# Design review: an antibody Fv against a DUF3764 domain-containing protein

The target is a DUF3764 domain-containing protein from unclassified Synechococcus.

Target sequence: MLTHIVTFDLAVPYSQWLEGFDAHAAKRTEFGITTVFRGKAADADDKVCVILQAEPGVLERFMEASAEAMKDAGHKPETTQVKVYTA

Starting heavy chain (HC) and light chain (LC), each numbered sequentially: VH: DVQLQESGPSLVKPSQTLSLTCSVTGDSVSSGAWSWIRKFPGNRLEYMGYVDSDGDTHYNPSLKSRISITRDTSKNQYYLDLNSVTTEDTATYYCANIAFNYWGQGTLVTVSA VL: DIVLTQSPATLSVTPGNSVSLSCRASQSVSIYLHWYQQKSHESPRLLIKAASTRESGIPSRFSGSGSGTDFTLSINSVETEDFGMYFCQQVKTWTVTFGGGTKLEIK

Predicted structure:
């Protein structure tokens, strides 16, 4: 189980992205992806941080398979940064 | 505990469809993503593809015209169909979850006249 | 597809000696590389996940190292039960790929 800190910028309002993110929770759970945190930068509405836990490679493969859906949900894919941690 | 078990014929004739079943216990097929892998004689392993929680599929491009992975959530099973087989499809076939931490025991399928 | 090249193809060792197995990726897979042991007529047994994390129940004589394109599985003081095939697997891309394997055999 790895912990992923994922940050990216939005092309849509945070509230719109958030509604879509929360509505997709069942899909993430089915891949074994647990949401630990989701939120925005304290000083910007278009900068998101999510903290996700998954087995190695699962999140990366999930994101690759979902790239079009994430762009449609308002991600700016070129802004995505992932930092990976283990306990 | 999650357990996977392959079942199906051990012998298939060339040009026929190879059809296998993976039975899942300890987890729901509708709550995960599930894979097929095969090992050829000579120990080469090949990832075949997966079916996700919505029933959407992702296949190895080398198999795309011949492969189908489906599921039946009411039976808690998922399936492999490989069309138009040749002797080069002789392999041990495994089911596994998307994270590869659960594998079936494997089933040898021989394609022979 | 990401090609994984394992070397050597066969490694002969006297029990009690230590060995290292190599896996090289055609492009970076970060830490997303697994090591498996497989004995005849058995399913693959996960040894090391994410380059260096030993799976639960795997003896401490097994260790993994590396990131990016170069990875090593080390077996300290090989035991007779360790003989068999060893595979690396990259899990970074959705078309998951495997190395060609290294056969570990008794010298």
């Amino acid at each position: 189980m790895l912990t992923h800190i994922v940050t990216f910028d939005l092309a849509v309002p945070y509230s719109q992205w958030l509604e879509g993110f929360d509505a997709h929770a069942a899909k993430r759970t089915e891949f074994g992806i647990t949401t630990v945190f989701r939120g925005k930068a304290a000083d910007a509405d278009d900068k998101v941080c999510v903290i996700l836990q998954a087995e190695p490679g699962v999140l990366e493969r999930f994101m690759e398979a979902s790239a079009e859906a994430m762009k449609d949900a308002g991600h700016k894919p070129e802004t995505t940064q992932v930092k990976v941690y283990t306990a | 505990d999650v357990q996977l078990q392959e079942s199906g014929p051990s012998l298939v004739k060339p040009s026929q469809t190879l059809s296998l079943t993976c039975s899942v216990t300890g987890d729901s097929v509708s709550s995960g993503a599930w894979s097929w892998i095969r090992k050829f004689p000579g120990n080469r392993l090949e990832y075949m593809g997966y079916v996700d929680s919505d029933g959407d599929t992702h296949y190895n491009p080398s198999l795309k015209s011949r492969i189908s992975i489906t599921r039946d959530t009411s039976k808690n099973q998922y399936y492999l169909d490989l069309n138009s087989v040749t002797t080069e499809d002789t392999a041990t076939y495994y089911c596994a979850n998307i994270a590869f931490n659960y594998w079936g025991q494997g089933t040898l399928v021989t394609v022979s006249a | 597809d990401i090609v994984l090249t394992q070397s050597p193809a066969t490694l002969s060792v006297t029990p009690g000696n230590s060995v290292s197995l190599s896996c090289r990726a055609s492009q970076s897979v970060s830490i997303y590389l697994h090591w498996y042991q497989q004995k005849s007529h058995e399913s693959p047994r996960l040894l090391i996940k994410a380059a260096s994390t030993r799976e639960s129940g795997i003896p401490s004589r097994f260790s993994g190292s590396g990131s990016g394109t170069d990875f090593t599985l080390s077996i300290n003081s090989v035991e007779t039960e360790d003989f068999g095939m060893y595979f690396c697997q990259q899990v970074k891309t959705w078309t998951v790929t495997f190395g060609g394997g290294t056969k570990l055999e008794i010298k």

All structures and binding effects are computed rather than measured, and may be mistaken.

## Round 1: HC S30K and D56A

HC S30K replaces a serine with no consistent target contact, and HC D56A removes a carboxylate that grazes target K27. In the starting design, the pair seems inconsequential for predicted binding, so the start remains the incumbent. Neither new residue engages the target steadily, which probably explains the tie.

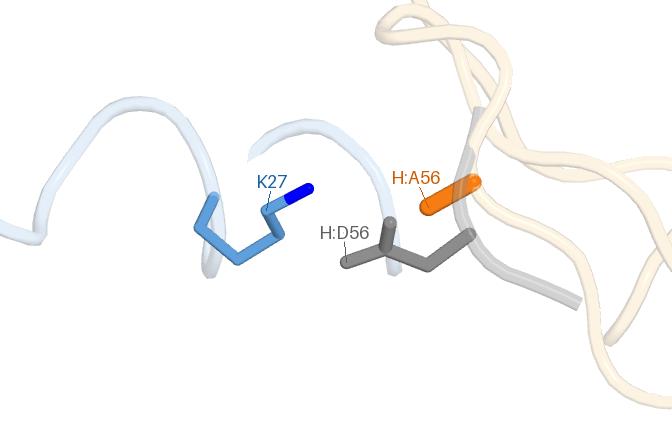
HC D56A near target K27, with the old side chain gray, the new one orange and the target blue. In every panel, a dashed line is a polar contact in that particular model; the discussion ignores those that don't recur across predictions.

## Round 2: HC F100Q and LC Y32S

HC F100Q replaces a ring that only brushes target R61. LC Y32S removes one that rests on target P56, G57 and E60 and hydrogen-bonds to E60. Once both are made, the predicted interaction is severely undermined. No reliable pose emerges, and the pairing hides what each lost ring costs.

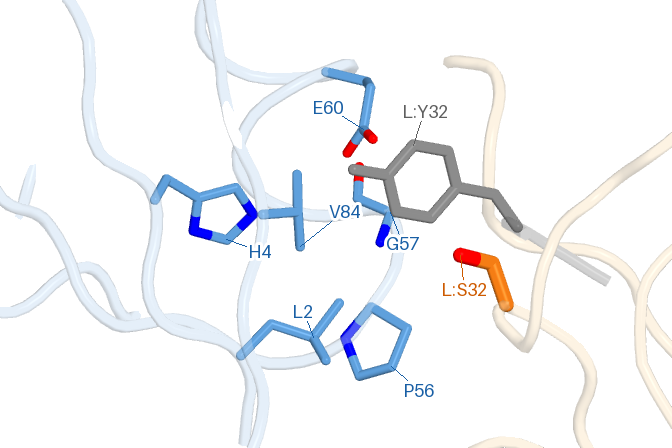
LC Y32S with target L2, H4, P56, G57, E60 and V84.

## Round 3: HC D52A and D54S

HC D52A and D54S remove CDR-H2 aspartates that form salt bridges with target K27. HC D52 also lies against target F31, while HC D54 sits near the like charge of target E30. With these mutations, the modelled association improves, and the variant becomes the incumbent.

HC A52 now contacts target E30, and HC S54 hydrogen-bonds to it. HC D56 bridges to target K27, though it also nears E30. Trading repulsion for hydrogen bonds plausibly outweighs the lost contacts, but neither mutation can be credited alone.

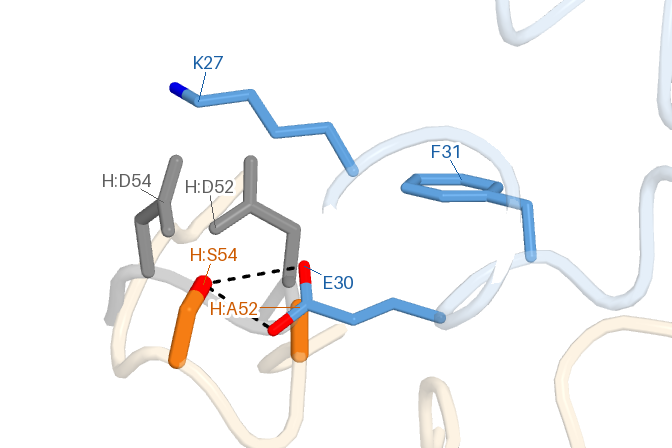
HC D52A and D54S with target K27, E30 and F31.

## Round 4: HC D56I and F100I

HC D56I removes that bridge to target K27, and HC F100I replaces the ring at the edge of target R61. Together they sharply decrease predicted affinity and are dropped. The model finds no dependable pose, so lost charge pairing and disturbed CDR-H3 packing are only possible explanations.

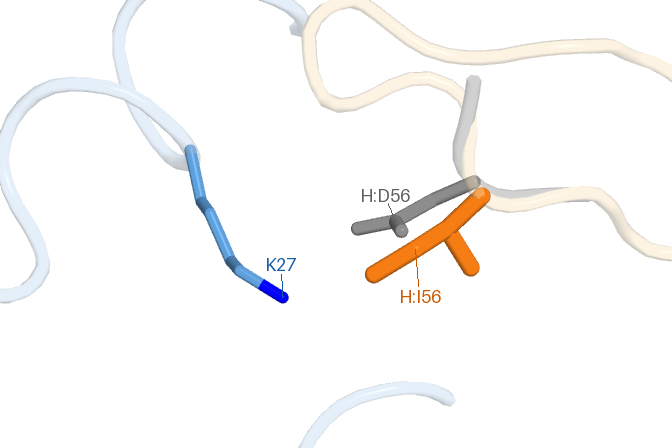
HC D56I near target K27, overlaid on the earlier design's pose.

## Round 5: HC Y50F and S54T

HC Y50F takes the hydroxyl off a ring touching target F31, and HC S54T adds a methyl to the serine bonded to target E30. Against the incumbent, the computed outcome is negative for binding.

HC F50 still meets target F31, and HC T54 keeps the backbone hydrogen bond to target E30. The serine's other bond disappears, as do contacts from HC A52 to target E30 and HC I98 to target F31. Either mutation could be loosening this patch.

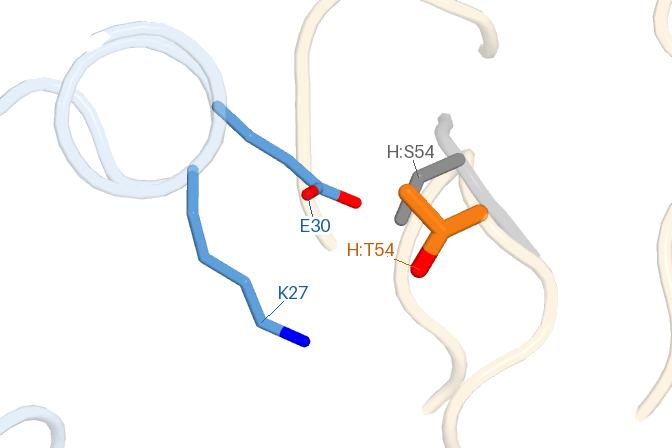
HC S54T with target K27 and E30.

## Round 6: LC W94E

LC W94E replaces a CDR-L3 tryptophan that leans on target E64 and A65 and makes a backbone hydrogen bond to E64. It seems highly favorable to predicted binding and is carried forward.

The glutamate keeps those contacts, while HC A33 settles against target F31 and HC F100 against target R61. Removing the bulky ring may let the Fv seat better. Local charge does not explain the gain, since the new carboxylate lies close to target E64.

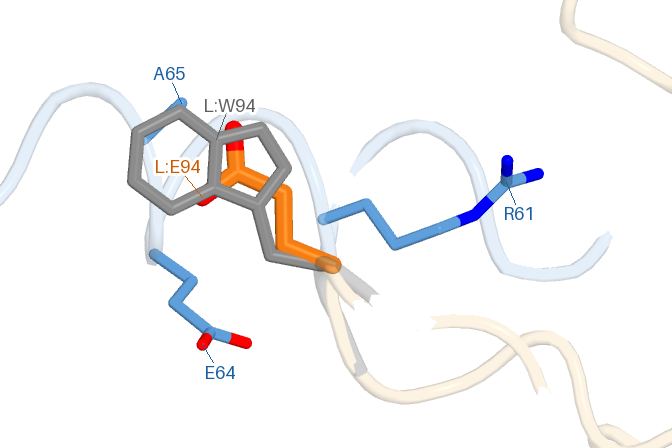
LC W94E with target R61, E64 and A65.

## Round 7: HC S31G and S53D

HC S31G removes a side chain that skims target T29 and E30, and HC S53D replaces a hydrogen-bond partner of E30. Once both are made, the predicted interaction is strengthened, and both join the incumbent. HC G31 stays marginal and HC D53 only grazes target E30, so the contacts leave the improvement unexplained.

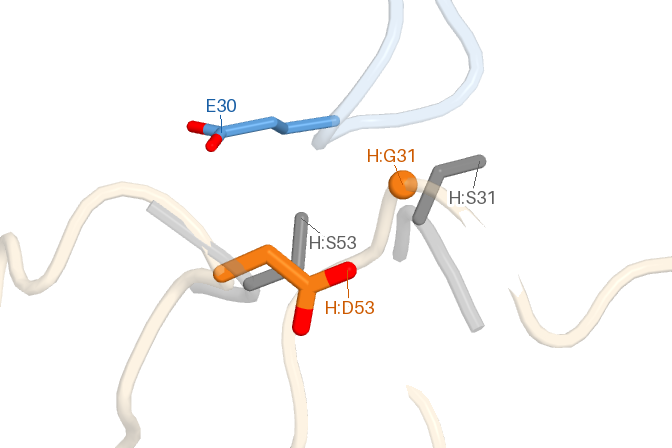
HC S31G and S53D with target E30.

## Round 8: HC Y50V and A99V

HC Y50V shrinks the residue against target F31, while HC A99V enlarges the one against target E55. With this pair, the modelled association deteriorates badly, and the incumbent stays. No trustworthy pose results. A gap at one site or crowding at the other could be responsible.

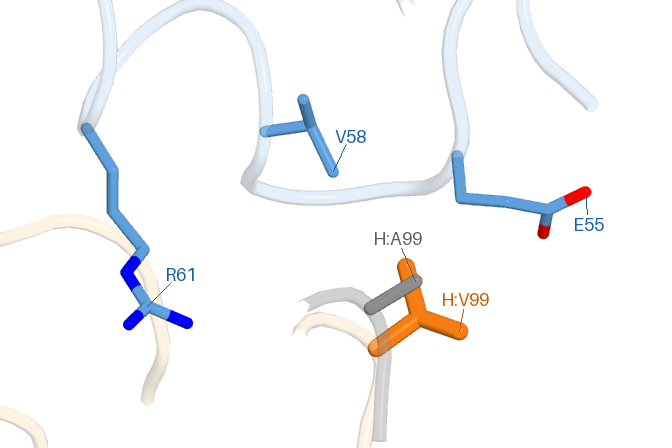
HC A99V with target E55, V58 and R61.

## Round 9: LC Y32R

LC Y32R puts a flexible, positive side chain in place of the ring covering target P56, G57 and E60. The mutation greatly decreases predicted affinity.

The arginine touches target E60 and forms a salt bridge with it, but leaves P56 and G57. HC A33 also loses target F31. A charge pair apparently cannot replace a flat ring lying on this proline-glycine loop.

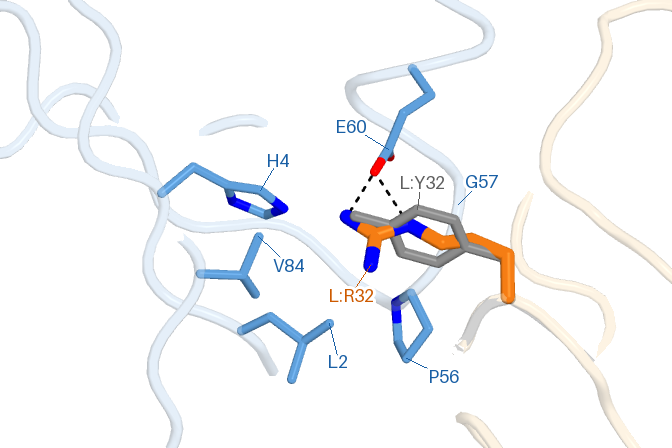
LC Y32R with target L2, H4, P56, G57, E60 and V84.

## Round 10: HC G32N and LC T93S

HC G32N adds a side chain at the fringe of target E30, and LC T93S trims a residue in faint contact with target R61 and E64. Computed against the incumbent, the pair is negative for binding.

HC N32 gains a backbone-to-backbone hydrogen bond with target E30, and LC S93 stays peripheral. These contacts do not account for the decline, though the loop may need glycine's flexibility.

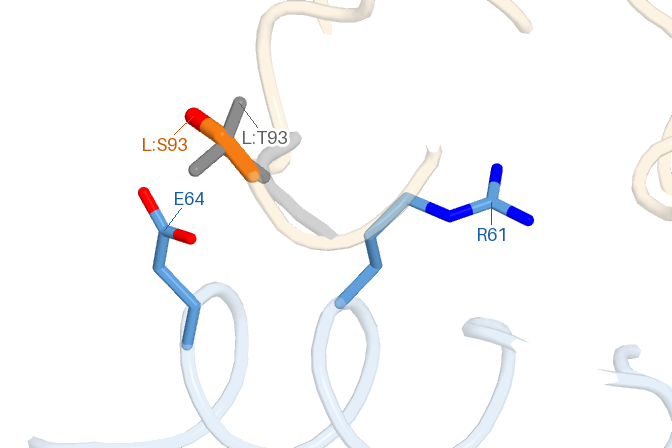
LC T93S with target R61 and E64.

## Round 11: LC Y32A and H34M

LC Y32A removes the ring over target P56, G57 and E60, and LC H34M replaces another P56 contact. In the incumbent, they seem strongly unfavorable to predicted binding.

LC A32 makes no lasting contact, while LC M34 still reaches target P56. LC V91 picks up target P56 and G57 as LC A50 loses P56. The missing ring is a likely cause, although the methionine may contribute.

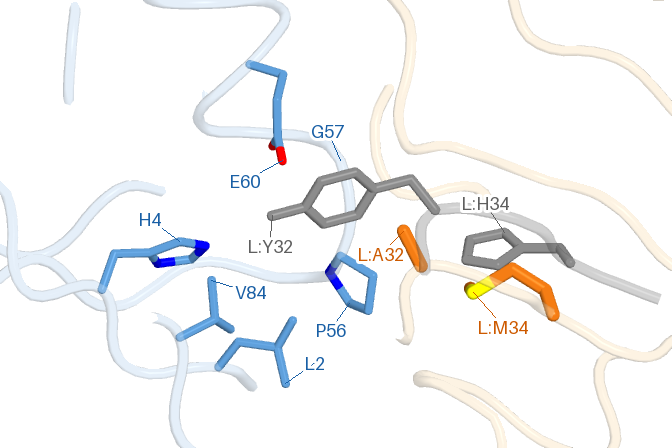
LC Y32A and H34M with target residues including P56, G57 and E60.

## Round 12: LC Y32R and A50I

LC Y32R again replaces the ring on target P56, G57 and E60, now with LC A50I enlarging an alanine that touches P56. Once both are made, the predicted interaction is heavily undermined. No pose is reliable. The arginine is already costly alone, and isoleucine evidently fails to rescue it.

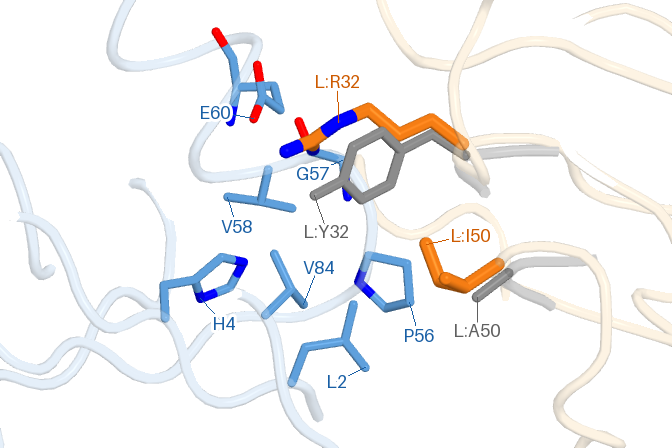
LC Y32R and A50I overlaid on the earlier design's pose, with target residues including P56, G57, V58 and E60.

## Round 13: LC Y32S

LC Y32S, this time alone, swaps the ring on target P56, G57 and E60 for a short polar side chain. The modelled association deteriorates, though less than with arginine. The serine hardly reaches target G57 and E60 and loses P56, again suggesting that the ring's coverage matters.

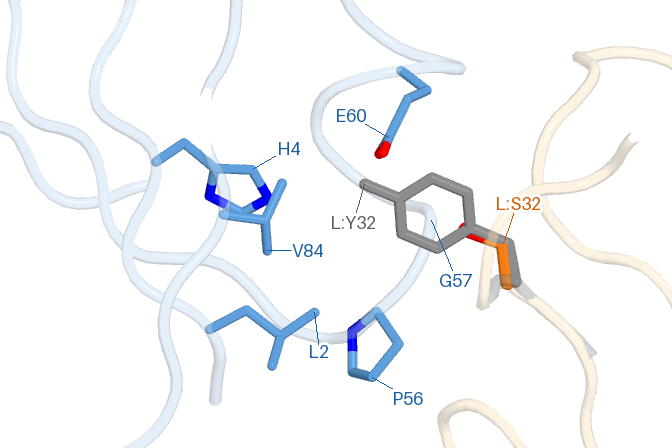
LC Y32S with target L2, H4, P56, G57, E60 and V84.

## Round 14: HC Y50F

HC Y50F, on its own, removes only the hydroxyl from the ring against target F31. This decreases predicted affinity steeply.

The phenylalanine still touches target F31, but the pose shifts and HC D56 no longer sits near target E30. The hydroxyl has no identified target partner, so it may instead help organize the binder's own surface.

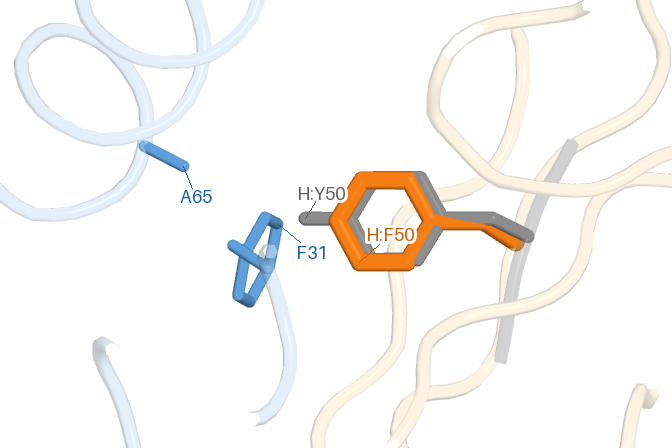
HC Y50F with target F31 and A65.

## Round 15: HC Y50L and LC V91N

HC Y50L replaces the ring on target F31 with a branched aliphatic chain. LC V91N puts an amide at a position that makes a backbone hydrogen bond to target R61. Against the incumbent, the computed outcome is strongly negative for binding. No credible pose is found. Every variant lacking HC Y50 fares worse, but the asparagine's share is unknown.

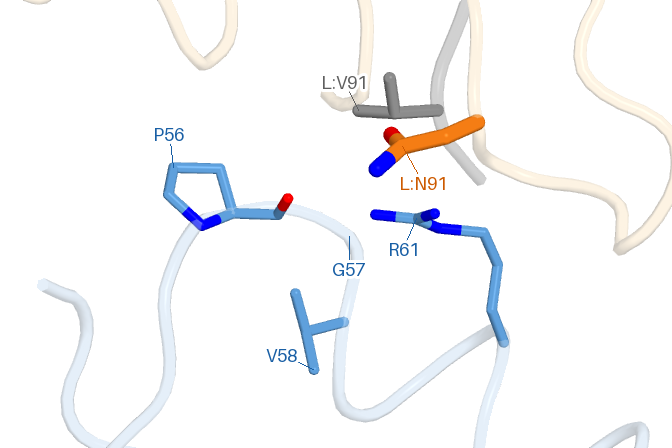
LC V91N overlaid on the earlier design's pose, with target P56, G57, V58 and R61.

## The resulting design and what the target wants

The best design is the incumbent from round 7, carrying HC S31G, D52A, S53D and D54S with LC W94E. It is predicted to bind far better than the start, through a confidently modelled interface.

Final sequences: VH: DVQLQESGPSLVKPSQTLSLTCSVTGDSVSGGAWSWIRKFPGNRLEYMGYVADSGDTHYNPSLKSRISITRDTSKNQYYLDLNSVTTEDTATYYCANIAFNYWGQGTLVTVSA VL: DIVLTQSPATLSVTPGNSVSLSCRASQSVSIYLHWYQQKSHESPRLLIKAASTRESGIPSRFSGSGSGTDFTLSINSVETEDFGMYFCQQVKTETVTFGGGTKLEIK

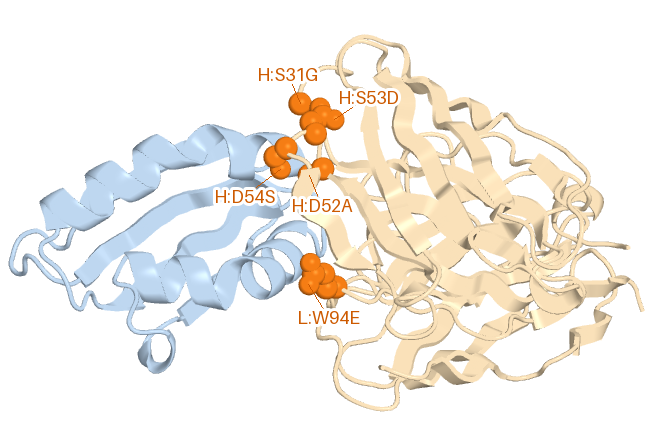
The final complex, with the target pale blue, the binder pale orange and side chains that differ from the start as orange spheres.

The predictions favor tyrosine at LC 32, over target P56, G57 and E60, and at HC 50, against target F31. Around these, the model retains LC H34 and A50 on target P56, HC A33 and I98 on target F31, and HC A99 and the LC K49 salt bridge at target E55. Target R61 is held by LC V96 and by backbone hydrogen bonds with HC I98 and LC V91. None of these supporting positions is tested alone.

Near target E30, the predictions favor small, neutral residues at HC 52 and 54, with serine supplying hydrogen bonds and HC D56 pairing with target K27. They also prefer HC G31 with D53, and glutamate over tryptophan at LC 94, so a nearby like charge is no reason by itself to reject a mutation. They argue against replacing either tyrosine, even with phenylalanine at HC 50 or a salt-bridging arginine at LC 32. On weaker evidence from paired mutations, they also discourage replacing HC F100 or enlarging HC G32, S54 or A99.